# Mutational analysis of a minibinder against a Sphingomonas response regulator

The target was a response regulator transcription factor from an unclassified Sphingomonas.

Target sequence: MTDAAAMPGAMDPVYLVDDDTDLRNELADALAESDYVVRGFASGEAFLEVQADLPPGCIVLDLTMPGMNGMQVHKALVERDSQHVVVMLTGTGSIATAVAALRTGVVDFVEKPAQLDALRDCIEMARVRRLAVAATREKLATARDRFAPLTPREMEVVYGMMMGLSAKMTARRLDLSFRTVESYRANLMVKLGARNLAEVVRMAIEAELKPTGPILEE

Starting minibinder: MKKFKEKVEKFIEKFEEAGDDKEKLKKLLEEYKKLQKEAFKEIKEFVRILRALQPDDKEDRKKLEEARIEVAEEYDKEEEKLEKIIEKIEKKLE

Predicted structure:
């Protein structure tokens, strides 16, 4: 049964990464009965080869696998700034496995054998987390796009503003005249649509800009 | 975490009191299994709390990550104590 607002493509895909073919097929069948779109992978390496091209989704990732284990796969995903979220499947409930999962920053973990209801709950909470992260990334991207029209010189002046430098100090550090810095300040405010210095700094903080280059000297 | 530390302390006391008593040592092995399951559930609950707290602010995210690592280290320390005792128990039961 489908309602008009809940289309098959509206749910997050689920990527099962587990070398146990019987378990993987069993979980895929059970999840498909709950209308999840499921794709299985027999190894971490196989998943990592294609993950950037897959629609963002929830990875149900086995901790213990030959070759790359689940910890190594998760680390690789973090290093690649992946938009997928991970729910870890762990073996026998032990302190060591729970601590390992905790250290990785996965959004949840489930002890094997996984009860289907518990796994579905974890997948849905992972989806909620993924959407929150995606919204934050979009907000950050929008904030950074405001600065795209600025020249490199105007960006150096923004860095000076973030550091609390006066126009005179900014001019000294950048080896520019005071008048030139004042002109750059006026121009960048127009480009940003900013009314004052405080708004420029707030926009820069929202964009998570970090001062760099010659402005840092002295 | 205070409760887990207290349970580990009591476990250590029971080990010291047991000496070479094989029946008490076998009971401690079963108690160890219960401690592991309890800690697993506690850590899982903590992970879920961290997920719910996901702050937007950069400094708050850093503080939360530091808390995550700190809690993991505390559980590791207590587990190391237990593992050493379990090794001793297993030697005595051979």
């Amino acid at each position: 049964m489908t309602d008009a607002a809940a289309m098959p493509g509206a749910m997050d895909p689920v990527y099962l990464v587990d070398d146990d073919t019987d378990l993987r097929n069993e979980l895929a069948d059970a999840l498909a009965e709950s209308d999840y779109v499921v794709r299985g992978f027999a190894s971490g390496e196989a998943f990592l080869e294609v993950q950037a091209d897959l629609p963002p989704g929830c990875i149900v990732l086995d901790l213990t696998m030959p070759g790359m284990n689940g910890m190594q796969v998760h680390k690789a995903l973090v290093e690649r700034d992946s938009q997928h979220v991970v729910v870890m499947l762990t073996g026998t409930g032990s302190i060591a496995t729970a601590v390992a999962a905790l250290r990785t920053g996965v959004v949840d973990f489930v002890e094997k054998p996984a009860q289907l209801d518990a796994l579905r709950d974890c997948i849905e909470m992972a989806r909620v987390r993924r959407l929150a992260v995606a919204a934050t990334r979009e907000k950050l991207a929008t904030a950074r796009d405001r600065f795209a029209p600025l020249t490199p010189r105007e960006m150096e002046v923004v860095y000076g503003m973030m550091m609390g430098l006066s126009a005179k100090m900014t001019a000294r550090r950048l080896d520019l005249s005071f008048r030139t810095v004042e002109s750059y300040r006026a121009n960048l405010m127009v480009k940003l649509g900013a009314r004052n210095l405080a708004e420029v700094v707030r926009m820069a903080i929202e964009a998570e800009l970090k001062p760099t280059g010659p402005i840092l000297e002295e | 975490m205070k409760k887990f530390k207290e349970k580990v302390e009591k476990f250590i006391e029971k080990f010291e009191e047991a000496g070479d008593d094989k029946e008490k040592l076998k009971k401690l092995l079963e108690e160890y299994k219960k401690l592991q399951k309890e800690a697993f559930k506690e850590i899982k609950e903590f992970v879920r709390i961290l997920r719910a707290l996901q702050p937007d602010d950069k400094e708050d995210r850093k503080k939360l990550e530091e808390a995550r690592i700190e809690v993991a280290e505390e559980y590791d320390k207590e587990e190391e104590k237990l593992e050493k005792i379990i090794e001793k128990i297993e030697k005595k039961l051979e």

However plausible, all structures and binding effects described here were computed, not measured.

(1) The first mutant combined Arg51Met in binder helix 2 with Glu79Leu in helix 3. Arg51 had hydrogen-bonded to the target's Val107 backbone and paired with Asp108; Glu79 had touched target Ile95. Predicted binding was far worse. Met51 kept only packing contacts, Leu79 scarcely reached Ile95, and the binder shifted, possibly for want of a polar anchor at 51.

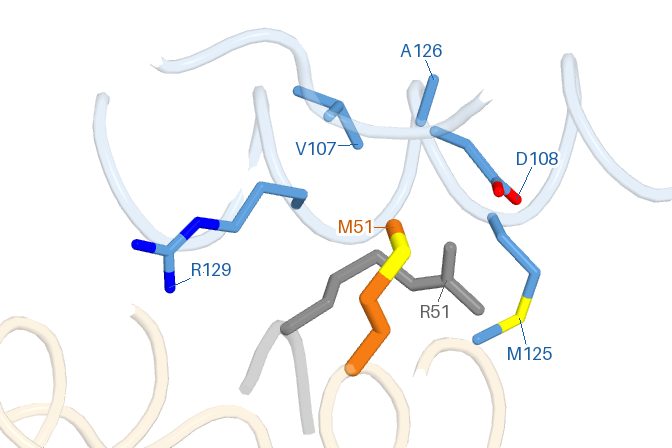
Arg51Met, with the old side chain gray, the new orange, and target residues including Val107, Asp108 and Arg129 blue. The close-ups each come from a single predicted structure, whose polar contacts are dashed; the discussion ignores those that don't recur across predictions.

(2) Gln36Tyr replaced a helix 2 residue lying against target Ser94 and Ile95, and Leu82Phe a helix 3 residue grazing Ile95. The modelled interface deteriorated sharply. Tyr36 gained backbone hydrogen bonds to target Gly93 and Ile95, Phe82 made no stable contact, and binder Phe4 lost Ile95. These changes did not readily explain so large a decline.

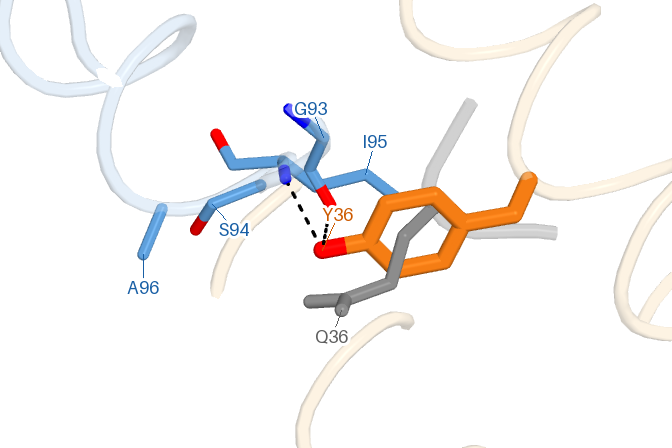
Gln36Tyr beside target Gly93, Ser94 and Ile95.

(3) Phe40Ser and Val47Trp altered helix 2, where Phe40 had contacted target Gly93, Ala98, Phe109 and Glu111, and Val47 had met Leu102 and Phe109. The pair was computed to be highly unfavorable. No reliable binding position emerged; a cavity at 40 or crowding at 47 may have been responsible.

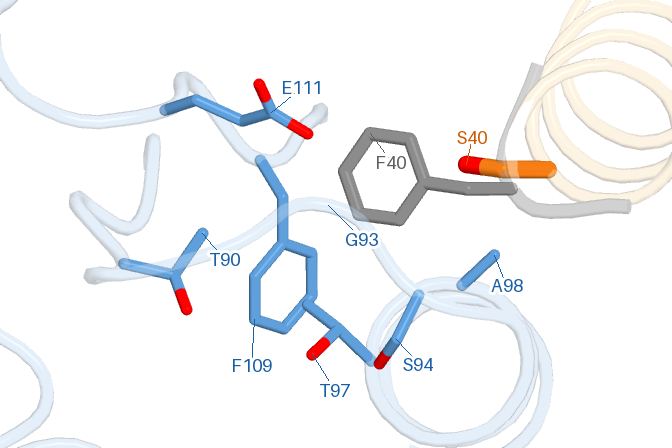
Phe40Ser among target Gly93, Ala98, Phe109 and Glu111.

(4) Phe40Lys replaced the same ring, while Lys44Leu removed a salt bridge to target Asp108 and a hydrogen bond to the Phe109 backbone. This mutant was predicted to bind far worse. It could not be placed with confidence, perhaps partly because leucine could supply neither polar interaction.

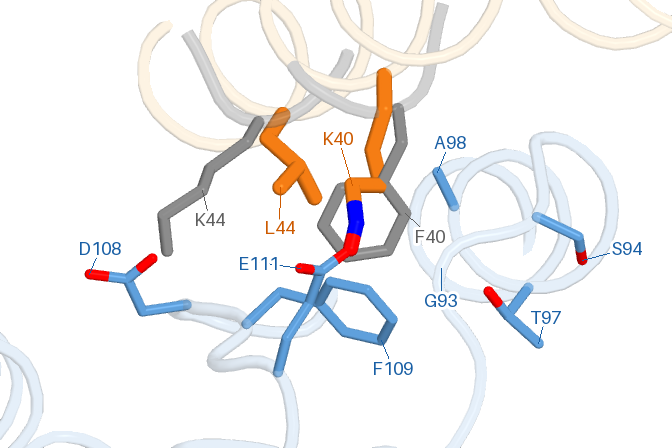
Phe40Lys and Lys44Leu with target Asp108, Phe109 and Glu111.

(5) Lys44Tyr and Val47Met changed two residues resting on target Phe109. The modelled interface deteriorated. Met47 reached target Ala101, Leu102 and Val107, while Tyr44 still touched Phe109 but lacked the lysine's salt bridge and backbone bond, a loss that probably outweighed any new packing.

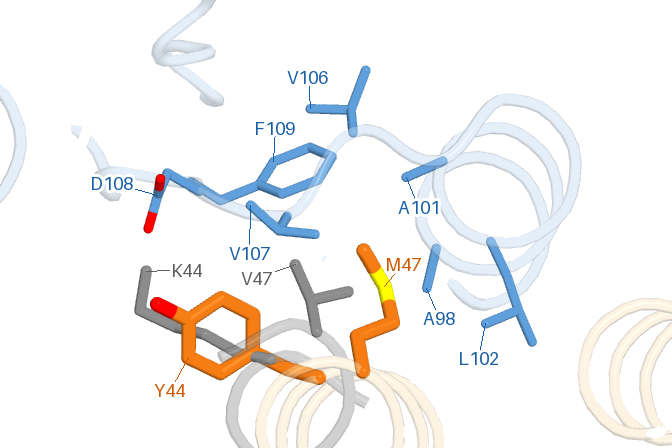
Lys44Tyr and Val47Met near target Leu102, Asp108 and Phe109.

(6) In helix 3, Val71Pro and Glu79Asp altered contacts with target Leu102 and Ile95, respectively. The combination was computed to be unfavorable. Asp79 retained Ile95, but Pro71 hardly reached Leu102 and, lacking an amide hydrogen, may also have disturbed the helix.

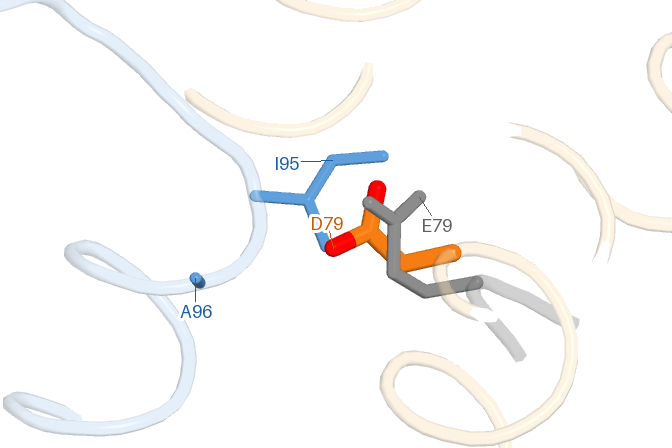
Glu79Asp beside target Ile95 and Ala96.

(7) Phe40Gln and Lys44Arg revisited the ring on target Phe109 and the lysine paired with Asp108. Binding was predicted to be worse. Arg44 reproduced the lysine's interactions, whereas Gln40 kept target Ala98 and Phe109 but lost Gly93 and Glu111, making position 40 the likelier cause.

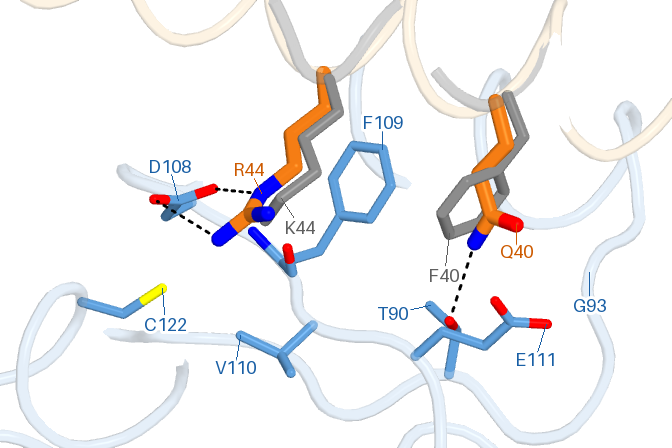
Phe40Gln and Lys44Arg with target Gly93, Asp108, Phe109 and Glu111.

(8) Arg68Lys and Tyr75Asp fell in helix 3, where Arg68 had lain against target Leu102 and Gly105, and Tyr75 had brushed Ile95 and Val99. The mutant was predicted to bind much worse. The model settled on no dependable arrangement; a carboxylate beside those hydrophobic residues may have been costly.

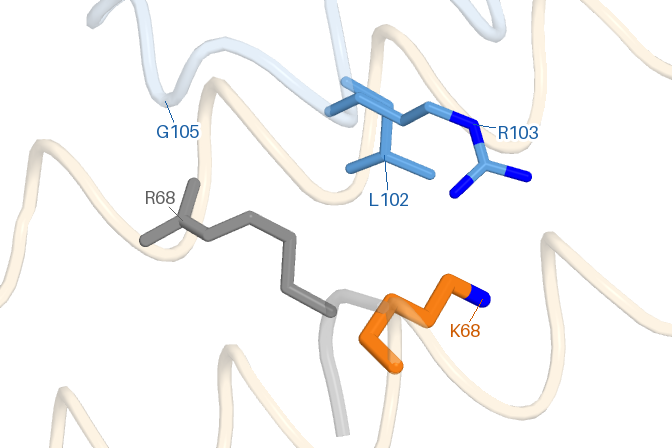
Arg68Lys, superimposed on the incumbent's pose, near target Leu102, Arg103 and Gly105.

(9) Leu50Glu changed a helix 2 residue at the edge of target Leu102, and Asp76Val removed a helix 3 salt bridge to Arg103. The modelled interface deteriorated greatly. Glu50 found no steady partner, Val76 met target Val99, and binder Val47 lost Leu102. Both the missing ion pair and the new charge near a nonpolar patch plausibly contributed.

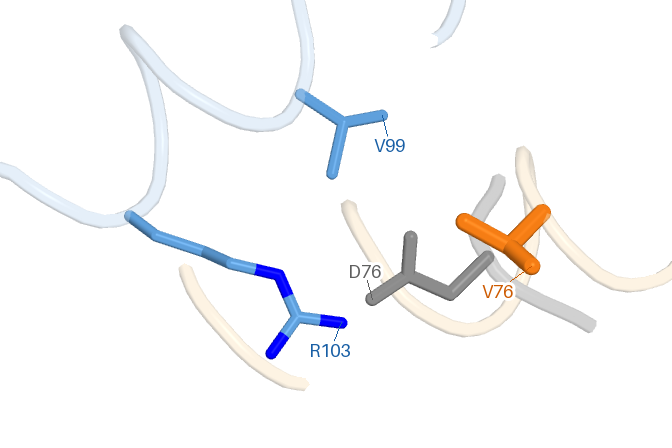
Asp76Val with target Val99 and Arg103.

(10) Phe40Gly and Val71Ala trimmed side chains that had covered target Phe109 and Leu102, respectively. Together they were computed to be strongly unfavorable. The binder's placement became uncertain, presumably through lost packing and perhaps glycine's loosening of helix 2.

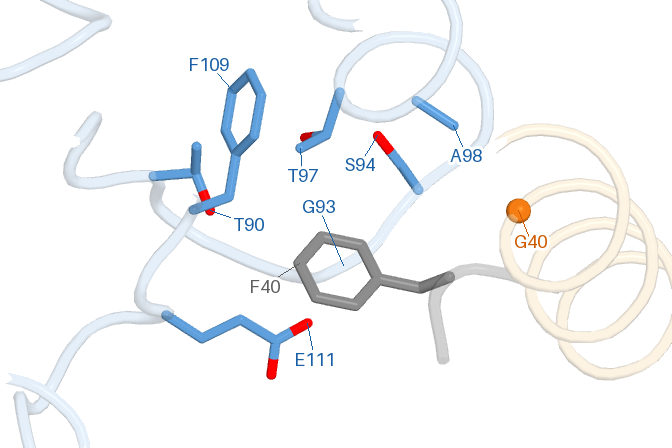
Phe40Gly facing target Gly93, Ala98, Phe109 and Glu111.

(11) Val47Ile enlarged a residue contacting target Leu102 and Phe109, and Tyr75Leu replaced one skimming Ile95 and Val99. Predicted binding worsened. Ile47 kept both partners and Leu75 settled against Val99, so local contacts offered no explanation, although binder Gln54 lost its hold on target Arg129.

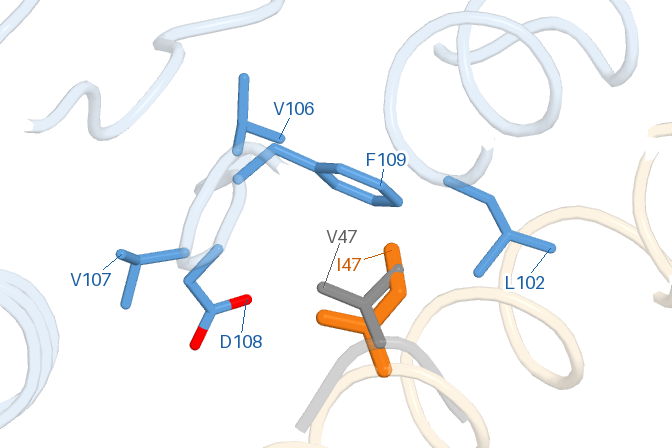
Val47Ile near target Leu102 and Phe109.

(12) Ile43Phe and Val47Trp put aromatic rings at two helix 2 positions that had both touched target Leu102 and Phe109. The mutant was predicted to bind far worse. No trustworthy complex was obtained, suggesting that this hydrophobic patch lacked room for the added bulk.

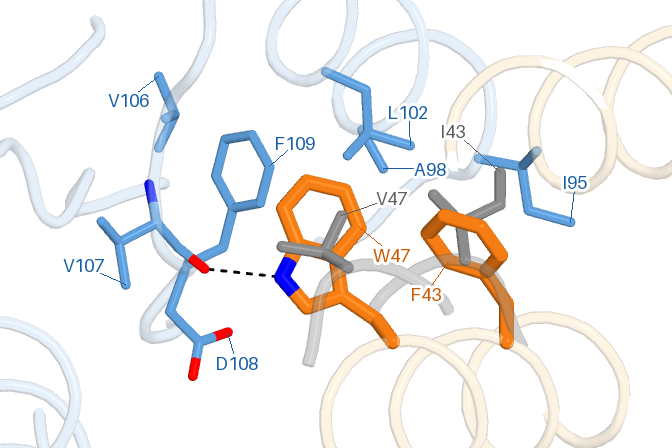
Ile43Phe and Val47Trp with target Ala98, Leu102 and Phe109.

(13) Phe46Leu in helix 2 and Arg68Lys in helix 3 changed two neighbors of target Leu102. The modelled interface deteriorated markedly. Leu46 maintained the contact, but Lys68 nearly lost it and no longer met target Gly105. The smaller side chains probably enclosed Leu102 less well.

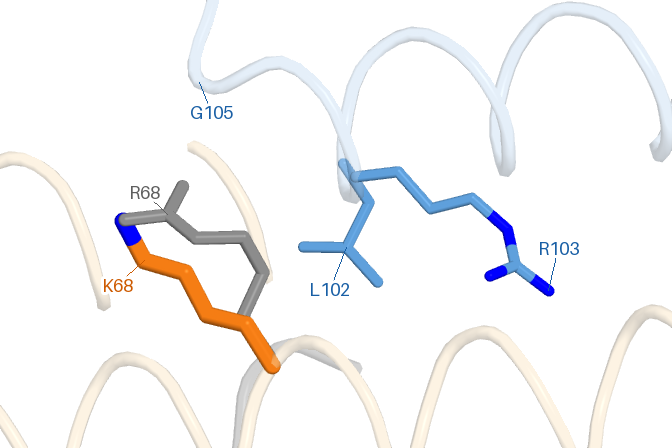
Arg68Lys beside target Leu102, Arg103 and Gly105.

(14) Phe40Arg replaced the ring adjoining target Phe109 and Glu111, and Glu73Asp shortened a helix 3 residue that had scarcely reached Arg103. This mutant was predicted to bind better and succeeded the starting design as the incumbent. Arg40 formed a salt bridge with Glu111 and hydrogen-bonded to the target's Gly93 backbone, while Asp73 paired with Arg103. Arginine's flat, donor-rich tip may have suited this polar site better than lysine or glutamine, though neither mutation was tested alone.

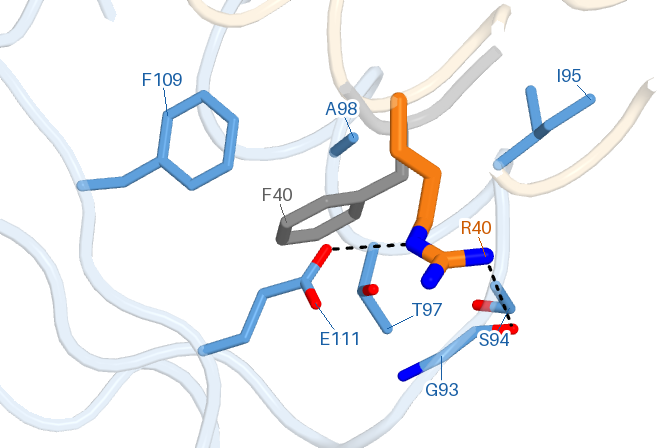
Phe40Arg among target Gly93, Ser94, Ala98 and Glu111.

(15) Arg48Tyr in helix 2 and Asp73Gly in helix 3 replaced the incumbent's salt-bridge partners for target Asp108 and Arg103, respectively. The change was computed to be very unfavorable. Tyr48 merely rested against Asp108 and Gly73 barely reached Arg103, pointing to lost charge pairing as the cause.

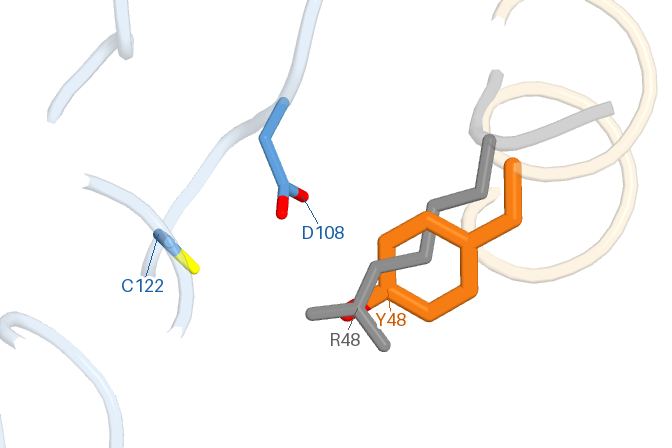
Arg48Tyr with target Asp108 and Cys122.

(16) Ile43Phe enlarged a residue seated on target Ala98, Leu102 and Phe109, while Ile69Tyr altered a marginal helix 3 contact with Arg103. Predicted binding was much worse. As with the earlier Phe43 mutant, no convincing placement resulted, implicating crowding at 43 without proving it.

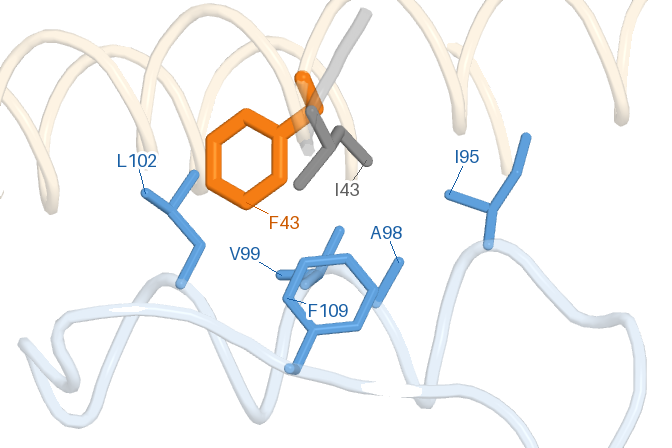
Ile43Phe, overlaid on the incumbent's pose, near target Ala98, Leu102 and Phe109.

(17) Gln36Ile changed a contact with target Ile95, and Arg51Asn replaced the arginine bonded to target Val107 and Asp108. The modelled interface improved, and this mutant became the incumbent. Ile36 lay along target Gly93, Ser94 and Ile95. Asn51 gave up the salt bridge but hydrogen-bonded to target Arg129 and the Val106 and Val107 backbones, while binder Arg40 gained bonds to target Thr90 and Gly91. Comparison with Met51 suggested that hydrogen bonding mattered more than charge there, although the two mutations' effects could not be separated.

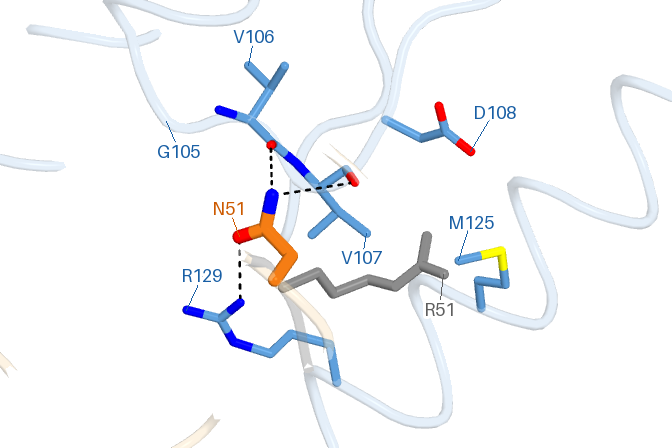
Arg51Asn among target Val106, Val107, Asp108 and Arg129.

(18) Arg48Tyr again replaced a partner of target Asp108, and Glu79Trp a residue touching target Ile95 and bonded to the Ala96 backbone. The pair was computed to be unfavorable. Tyr48 retained only target Met125, and Trp79 leaned on Ser94 and Ile95. Aromatic packing apparently did not repay the lost polar interactions.

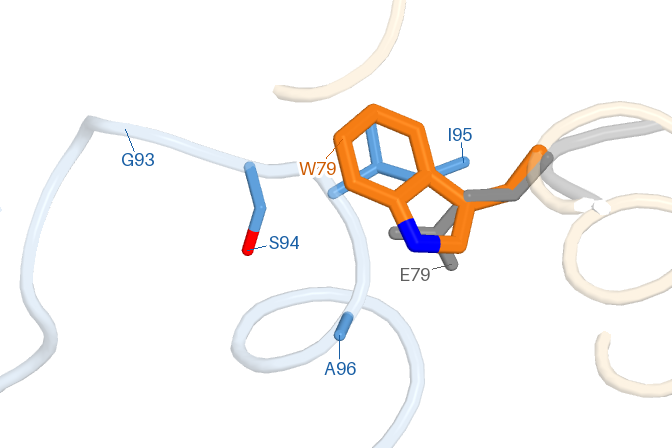
Glu79Trp beside target Ser94, Ile95 and Ala96.

The best design overall was mutant 17, which carried Gln36Ile, Phe40Arg, Arg51Asn and Glu73Asp and was predicted to bind better than the start.

Final sequence: MKKFKEKVEKFIEKFEEAGDDKEKLKKLLEEYKKLIKEARKEIKEFVRILNALQPDDKEDRKKLEEARIEVADEYDKEEEKLEKIIEKIEKKLE

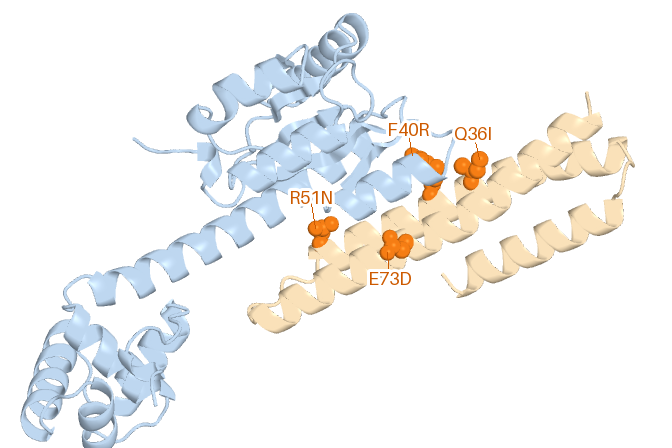
The final complex, with the target pale blue, the binder pale orange and the side chains that differ from the start as orange spheres.

The predictions favored a closely fitted hydrophobic center with polar edges. Binder Ile43, Phe46, Val47 and Val71, together with Arg68, surrounded target Leu102, while Ile36 covered target Ile95. Basic side chains suited helix 2, with Arg40 facing target Glu111 and both Lys44 and Arg48 facing target Asp108. Acidic ones suited helix 3, where Asp73 and Asp76 met target Arg103. Asn51 and Glu79 supplied hydrogen bonds to the target's backbone.

Although mutations were only tested in pairs, the predictions argued against aromatic bulk at binder positions 43 and 47, small residues at 40, lysine at 68, proline or alanine at 71, acids at 50 or 75, and uncharged replacements at 44, 48, 73 or 76.